# A nanobody interface on a bacterial 2-iminobutanoate/2-iminopropanoate deaminase

The surface that the nanobody covered on this bacterial 2-iminobutanoate/2-iminopropanoate deaminase consisted of helices and their adjoining loops, with nonpolar side chains lying among acidic and basic ones. All structures and effects described here were computed, and none was confirmed by experiment.

Target sequence: MRTFVTQGDGLPVWDSPISHAVVVNDICYLSGQLSIDSAGRHVPGSARQEAARAFDNLFAALAAAGFAREDLTFIDIAFIDLADLPEVNALYIALFAQGRRPARTIYQAAALPYGGRIKVMGVAIRDTAGQATTQA

Starting nanobody sequence: QVQLVESGGGLVQAGGTLKLSCAASGSTISIYTMAWYRQAPGKQRELVASIFLSGDTKYADSVKGRFTISKDNAENTLYLRMNSLKPEDTAVYYCKALDYLRRGREDYWGQGTQVTVSS

Backbone model:
């Protein structure tokens, strides 16, 4: 069964034709998030500032879907300019524990919506609800 | 695991100013959405202000324009500057770190600091 997450605390109010997340069993597919404030407006800034807001939105979508940051398994980060990678990496490294970071792809896009500098998306997978069978 | 300790509360006259601090340890506040809540006697705990990873802020209508939330990542400290205080601001003020790290996990709370505003 699919669950479509279209609203939640801290999520931007968009009239965009998307769900913030779609959940299929224990897998959460997240829409790409940009530097968008709670009123749905793009907030321009440095790549680090835009990435921070995009991650705020991604984490809000995760929470609304019943997932946590530690469940993030794949992260895609689109940049308008790859020269910005070092400053966004400094944020990224702080967000995810060493040895437990998601798989990641990054690339330079020709354009991003709203003229944004950073767009983040991901896939999260949670463990099946704590039902470990004791093994001999 | 982040531990939060509030300070800076006290007795103040109506119209006065206070600055609350929330010192964090065990983790950096730069990775949490941080918030101040308050609870008056006999009332439910209510959100006062939030500050997100981006630095964006959100305020309860009752404090908008009077209170300012801020953080200092280098000092690992959250602040609430309260101006134009009113008797109805009297409450225990709590610092909160919203933990998106683990599914279903409760957020981290401080033990609170008392603010009393006399008329």
């Amino acid at each position: 069964m699919r669950t479509f997450v279209t609203q939640g605390d801290g999520l931007p109010v968009w009239d965009s034709p998307i769900s913030h997340a779609v959940v299929v069993n224990d897998i959460c597919y997240l829409s790409g998030q940009l530097s968008i404030d709670s009123a749905g407006r793009h907030v321009p800034g440095s790549a680090r500032q835009e990435a921070a807001r995009a991650f705020d939105n991604l984490f809000a979508a995760l929470a609304a879907a019943g997932f946590a940051r530690e469940d993030l398994t794949f992260i895609d980060i689109a940049f308008i300019d790859l020269a910005d990678l070092p400053e966004v990496n400094a944020l990224y490294i702080a967000l995810f524990a060493q040895g437990r970071r998601p798989a990641r792809t990054i690339y330079q896009a020709a354009a991003l919506p709203y003229g944004g500098r950073i767009k983040v998306m991901g896939v999260a997978i949670r463990d099946t609800a704590g039902q470990a069978t004791t093994q001999a | 695991q982040v531990q939060l300790v509030e300070s800076g509360g006290g007795l103040v006259q109506a119209g006065g100013t206070l600055k609350l601090s929330c010192a964090a340890s065990g983790s950096t506040i730069s990775i949490y959405t941080m918030a101040w809540y308050r609870q008056a006697p006999g009332k439910q705990r209510e959100l006062v202000a939030s500050i997100f990873l981006s630095g964006d802020t959100k305020y309860a209508d009752s404090v908008k324009g009077r209170f300012t939330i801020s953080k200092d990542n280098a000092e690992n400290t959250l602040y609430l500057r309260m101006n134009s205080l009113k008797p109805e601001d009297t409450a225990v003020y709590y610092c909160k770190a919203l933990d998106y790290l683990r599914r279903g996990r409760e957020d981290y709370w401080g033990q609170g600091t008392q603010v009393t505003v006399s008329s």

Residues are numbered sequentially along each chain, without an antibody numbering scheme. In the starting model, binder I31 in CDR1 rested on target A94 and L95. CDR2 lay along the helix carrying target R53, D56 and F59, while CDR3 followed the stretch from target G66 to D71. Each mutant was built on, and compared with, the best design up to that point, termed the baseline. All changes were in the binder.

## CDR3 and its neighboring loops

The CDR3 change R102Y was predicted to be deleterious. The arginine had packed against target E70, and with tyrosine in its place the complex could not be modeled with confidence. A flexible, positive side chain may have suited this acidic neighbor better than an aromatic ring.

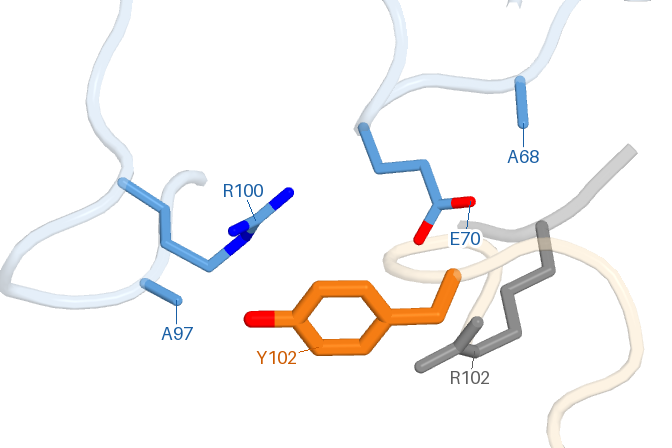
R102Y near target A68 and E70, with the old side chain in gray, the new one in orange and target residues in blue. These views use one predicted model apiece and draw its polar contacts as dashes; only those that persist from model to model count as bonds in the text.

Predicted binding was also weaker for T33S/L101A, which shortened one side chain in CDR1 and another in CDR3. Binder T33 had only grazed target D56, whereas L101 had formed a backbone-to-backbone hydrogen bond with target E70. Alanine could in principle make the same bond, so that contact did not explain the loss. No reliable pose emerged, and the two changes could not be separated.

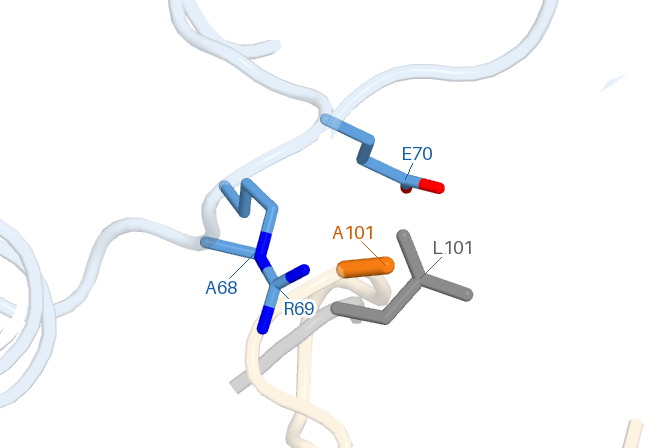
L101A beside target A68, R69 and E70.

With F52K in CDR2, predicted binding was stronger. The phenylalanine had made only marginal contact with target D56. The lysine packed against that residue and hydrogen-bonded to the backbone of target G10, although binder Y100 lost its packing on target F59. A long amine-bearing side chain plausibly made better use of these polar surroundings, and F52K entered the baseline.

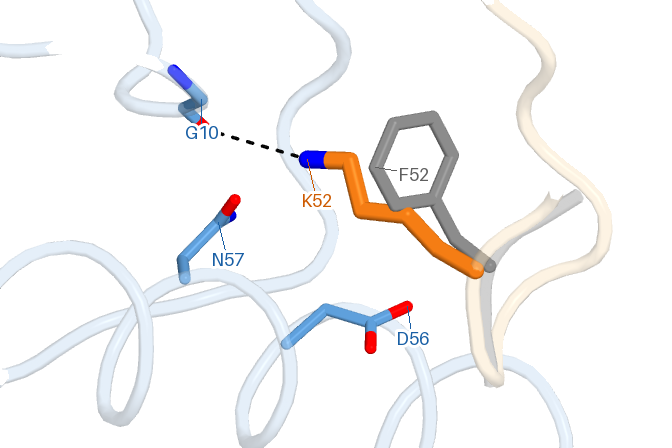
F52K with target G10, D56 and N57.

## CDR1 at target A94 and L95

I31V was predicted to be neutral and was not retained. Like isoleucine, valine packed on target A94 and L95 and made a backbone hydrogen bond to target R69. This nonpolar patch appeared to be served equally well by a branched side chain one carbon smaller.

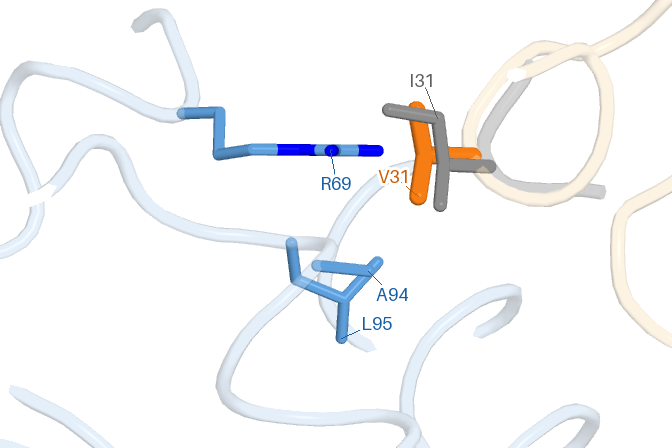
I31V with target R69, A94 and L95.

At the same position, I31D gave weaker predicted binding. No dependable model was obtained, but a carboxylate would be expected to shed water at considerable cost against alanine and leucine, which offer it no polar side-chain partner. The baseline kept I31.

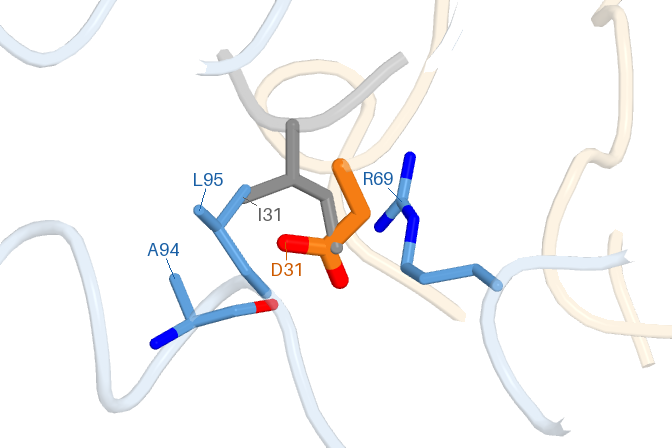
I31D with target R69, A94 and L95.

## The helix around target D56 and the R69–D71 segment

The double mutant L53M/L101E was predicted to be beneficial. In CDR2, L53 had packed only on target D56 in the baseline. Methionine kept the backbone hydrogen bond to that residue and extended the packing to target A52, F55, F59 and L95, probably because its unbranched chain could follow the nonpolar surface. In CDR3, E101 preserved the leucine's packing on target R69 and its backbone bond with E70, and added a salt bridge to R69.

Elsewhere, binder Y100 regained target F59, binder R103 gained packing on target F67 and A68, and binder I31 lost its backbone bond to target R69. Either change could have driven the improvement, and both were carried forward.

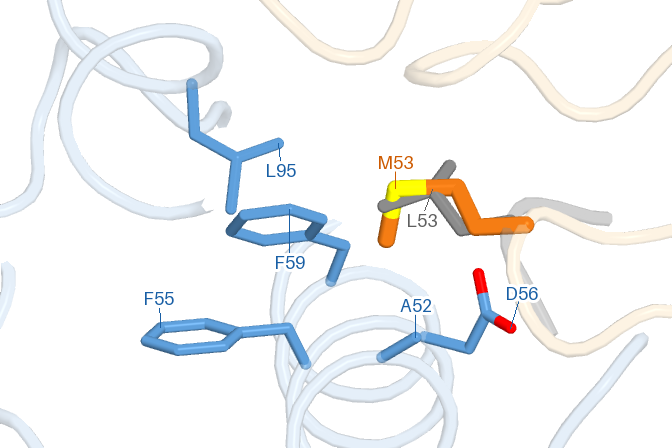
L53M among target A52, F55, D56, F59 and L95.

For M53E/S54A/E101D, predicted binding was much weaker, and the placement of the binder became uncertain. Glutamate at position 53 introduced a charge where methionine had met nonpolar residues and the acidic target D56. Alanine removed the hydroxyl through which binder S54 had hydrogen-bonded to that aspartate, and D101 shortened the side chain that had reached target R69. Each was a possible liability, but their shares were unknown.

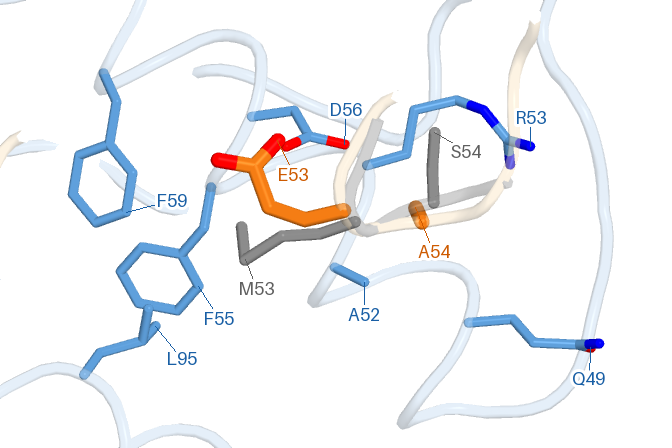
M53E and S54A laid onto the earlier design's pose, near target A52, R53, F55, D56, F59 and L95.

D56E/R102M/R103K was predicted to be deleterious. In CDR2, the glutamate maintained the salt bridge from binder position 56 to target R53 and added hydrogen bonds to target S38. In CDR3, however, M102 gave up the packing on target E70 and merely brushed A68. K103 scarcely reached target A68 and E70, whereas arginine had packed on F67, A68, D71 and R126 and formed a salt bridge with D71.

Target R69 also lost its backbone bond with binder Y100 and its salt bridge with E101, while regaining the bond from I31. The pattern suggested a loosened CDR3, although no single change could be held responsible.

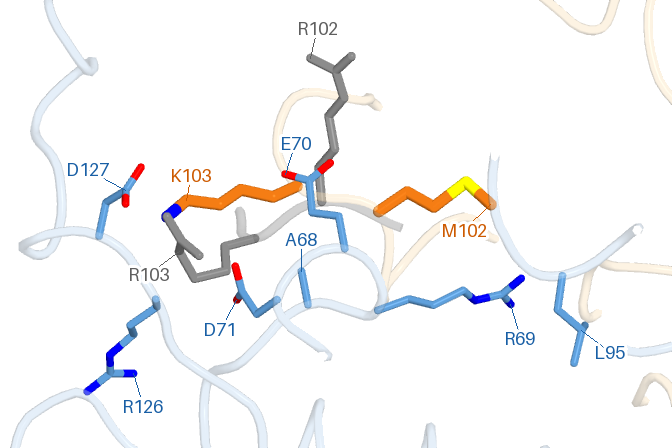
R103K and R102M near target A68, R69, E70, D71 and R126.

Stronger predicted binding followed from T33V/S54G/Y100R, which altered all three loops. V33, like the threonine before it, only skimmed target D56. G54 gave up the serine's packing on target R53 and its side-chain hydrogen bond, but its backbone now bonded to both R53 and D56, perhaps because glycine let the loop approach the helix more closely.

Binder R100 kept the tyrosine's packing on target F59 and A63 and its backbone bond with R69, and additionally reached A60. Binder R103 lost its packing on target D71 but kept the salt bridge. The three changes joined the baseline together, with their individual contributions unresolved.

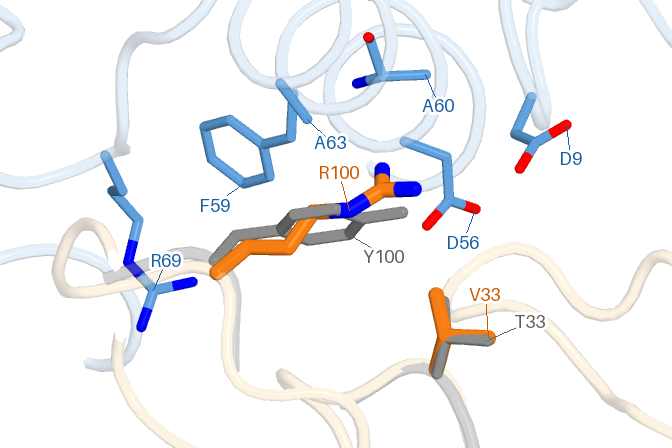
Y100R and T33V with target D56, F59, A60, A63 and R69.

## Charged contacts of CDR2 and CDR3

R103T weakened predicted binding. The arginine had lain against target F67, A68 and R126 while pairing with D71, and the much shorter threonine instead packed on and hydrogen-bonded to E70. Binder R102 took over contacts with target A68 and D71, and binder S30 gained a hydrogen bond to target R48. However, binder R100 and E101 lost their backbone bonds with target R69 and E70. R103 therefore seemed to help hold CDR3 in register, a role that a replacement salt bridge did not fill.

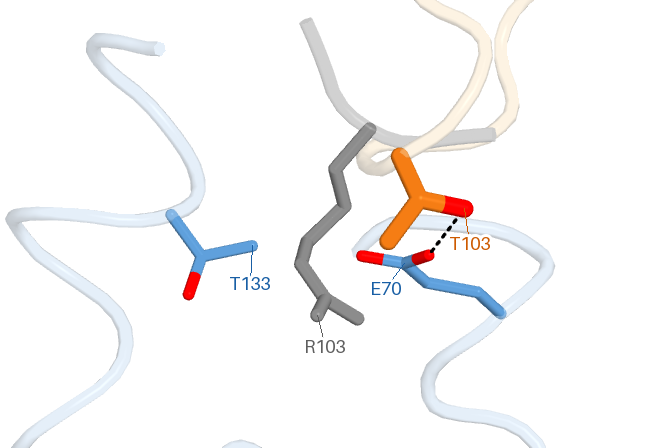
R103T near target E70 and T133, with the old binder laid onto the new pose.

D56R/R100K was predicted to be strongly deleterious. The charge reversal at binder position 56 replaced the salt bridge to target R53 with a close approach of two positive groups, although the arginine found hydrogen bonds to the backbone of target G10 and I36. K100 made no persistent contact with the target.

Binder K52 also lost its bond to target G10, E101 its backbone bond with target E70, and R103 its packing on target F67, while R103 gained a backbone bond to E70. Both charge repulsion and a disturbed CDR3 may have contributed.

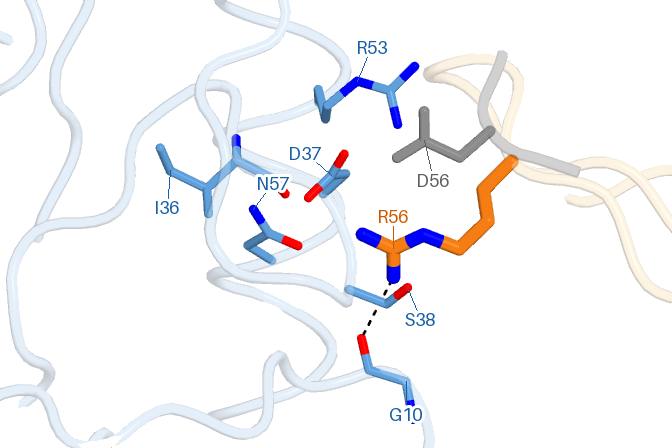
D56R with target G10, I36, S38 and R53.

Predicted binding was weaker for the single mutant D56Y. The tyrosine hydrogen-bonded to target S38, but the salt bridge to target R53 was gone. A neutral hydrogen bond was apparently a poor substitute for the charge pair, and the baseline kept its aspartate.

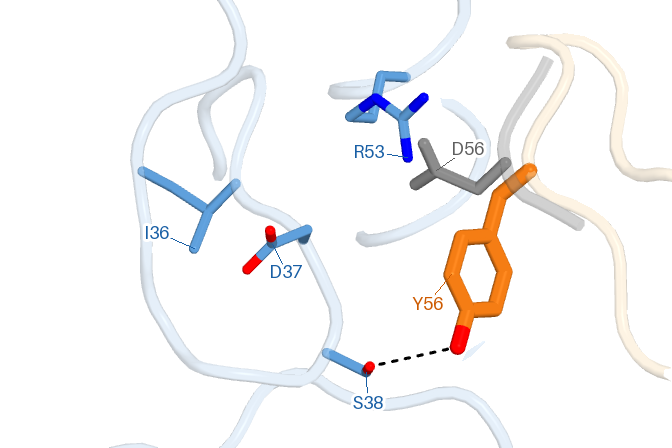
D56Y with target I36, D37, S38 and R53.

The reversion K52F was predicted to be beneficial and became part of the baseline. Phenylalanine lost the lysine's hydrogen bond to target G10 but still packed on target D56. At the same time, binder M53 gained packing on target A52, and binder R100 formed a salt bridge with target D56.

The opposite change had been favored earlier, when position 100 held tyrosine. One interpretation was that lysine helped as the only binder cation near target D56, but competed with R100 once that arginine was present. The preference at position 52 thus appeared to depend on its neighbors.

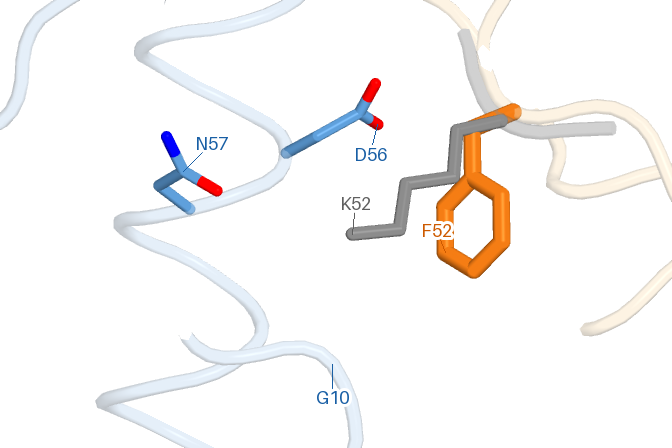
K52F with target G10, D56 and N57.

R100K on its own made predicted binding much weaker. Lysine kept the backbone bond with target R69 but lost both the salt bridge to target D56 and the packing on D56 and F59. Binder M53 lost contact with target A52, and E101 lost its packing and salt bridge with target R69, while R103 gained a backbone bond to target E70. Positive charge alone was evidently insufficient. The flat guanidinium of arginine may have supplied a broad packing surface, as the tyrosine ring could, that lysine lacked.

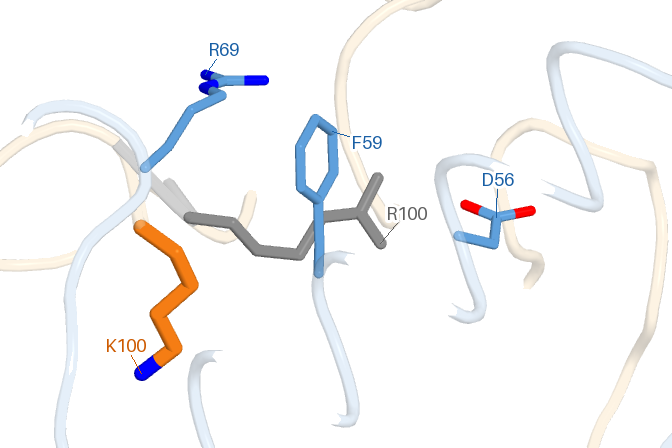
R100K with target D56, F59 and R69.

## Side-chain fit across the three loops

G54N was predicted to be highly deleterious. The glycine backbone had bonded to target R53 and D56, whereas the asparagine mutant had no well-defined pose. Since serine had been accommodated earlier, the likeliest reading was that this part of CDR2 had room beside the helix for only a very small residue.

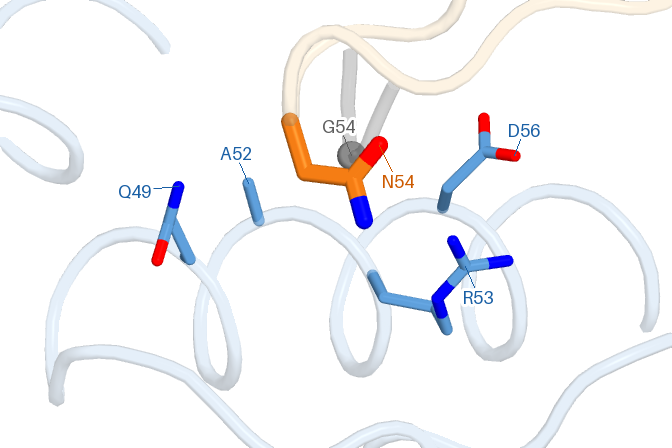
G54N with target Q49, A52, R53 and D56.

When I31D was introduced into this later baseline, predicted binding was far weaker. Isoleucine had still packed on target A94 and L95, and aspartate again yielded no trustworthy model. Together with the neutral valine mutant, this supported a preference for a nonpolar side chain there.

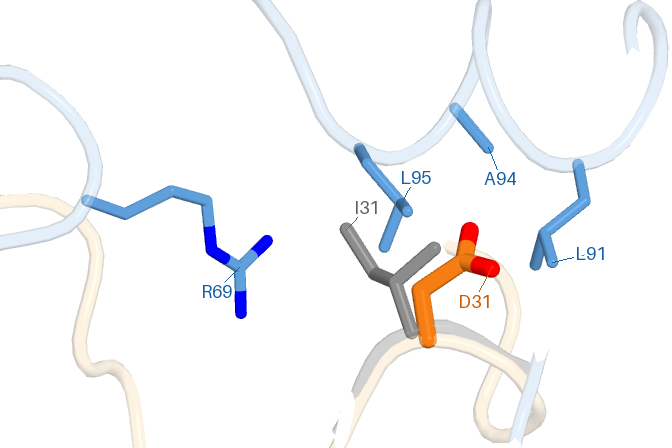
I31D with target R69, L91, A94 and L95.

R103M also caused a large drop in predicted binding and left the pose unresolved. Methionine had much of the length needed to lie along target F67, A68 and R126, but could not form the salt bridge with D71. Considered alongside the threonine and lysine mutants, this suggested that the site depended on both the reach and the charged guanidinium group of arginine.

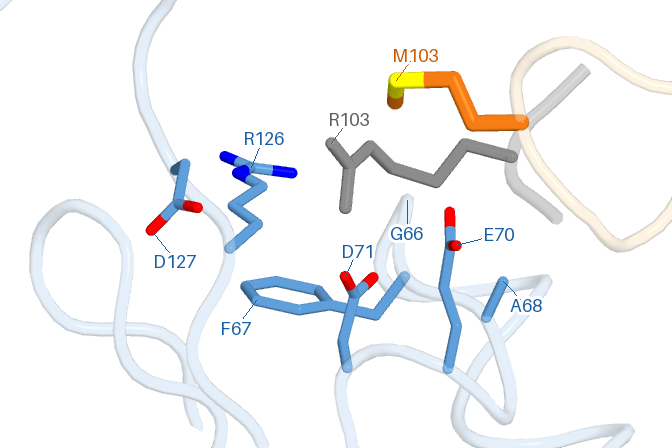
R103M laid onto the earlier design's pose, near target F67, A68, D71 and R126.

## The resulting interface

The best design was the baseline established by K52F. It differed from the start by T33V/L53M/S54G/Y100R/L101E, its interface was modeled with confidence, and its predicted binding was much stronger.

Final nanobody sequence: QVQLVESGGGLVQAGGTLKLSCAASGSTISIYVMAWYRQAPGKQRELVASIFMGGDTKYADSVKGRFTISKDNAENTLYLRMNSLKPEDTAVYYCKALDRERRGREDYWGQGTQVTVSS

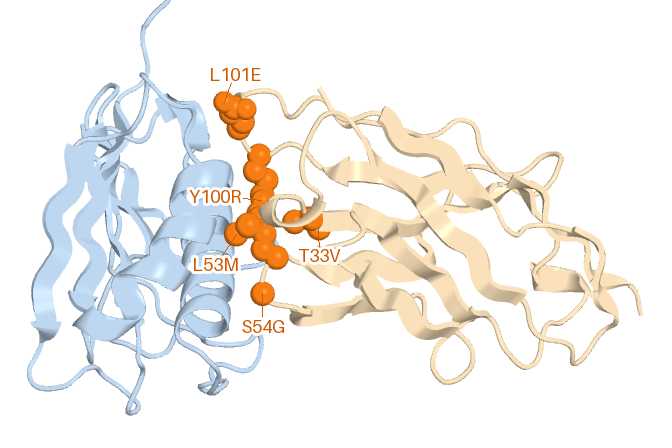
The whole final complex, with the target in pale blue, the binder in pale orange and the side chains that differ from the start as orange spheres.

The predictions favored a binder that combined nonpolar packing with precisely placed charges. Isoleucine or valine at binder position 31 covered target A94 and L95, and methionine at 53 spanned target A52, F55, F59 and L95. A very small residue at 54 allowed backbone bonding to the helix, and an acidic residue at 56 paired with target R53. In CDR3, R100 engaged target D56 and F59, E101 paired with target R69, R102 lay on target E70, and R103 reached target D71, while the backbone at 100 and 101 bonded to target R69 and E70. With R100 present, phenylalanine was preferred to lysine at 52. Support for M53, G54 and E101 came partly or wholly from combined changes, and V33 had no demonstrated role.

The predictions argued against an acidic side chain on the nonpolar patches, added bulk at 54, loss of the negative charge at binder position 56, and tyrosine at 102. They also disfavored every replacement tried for R100 and R103, including lysine, which kept the charge of arginine but not its modeled contacts.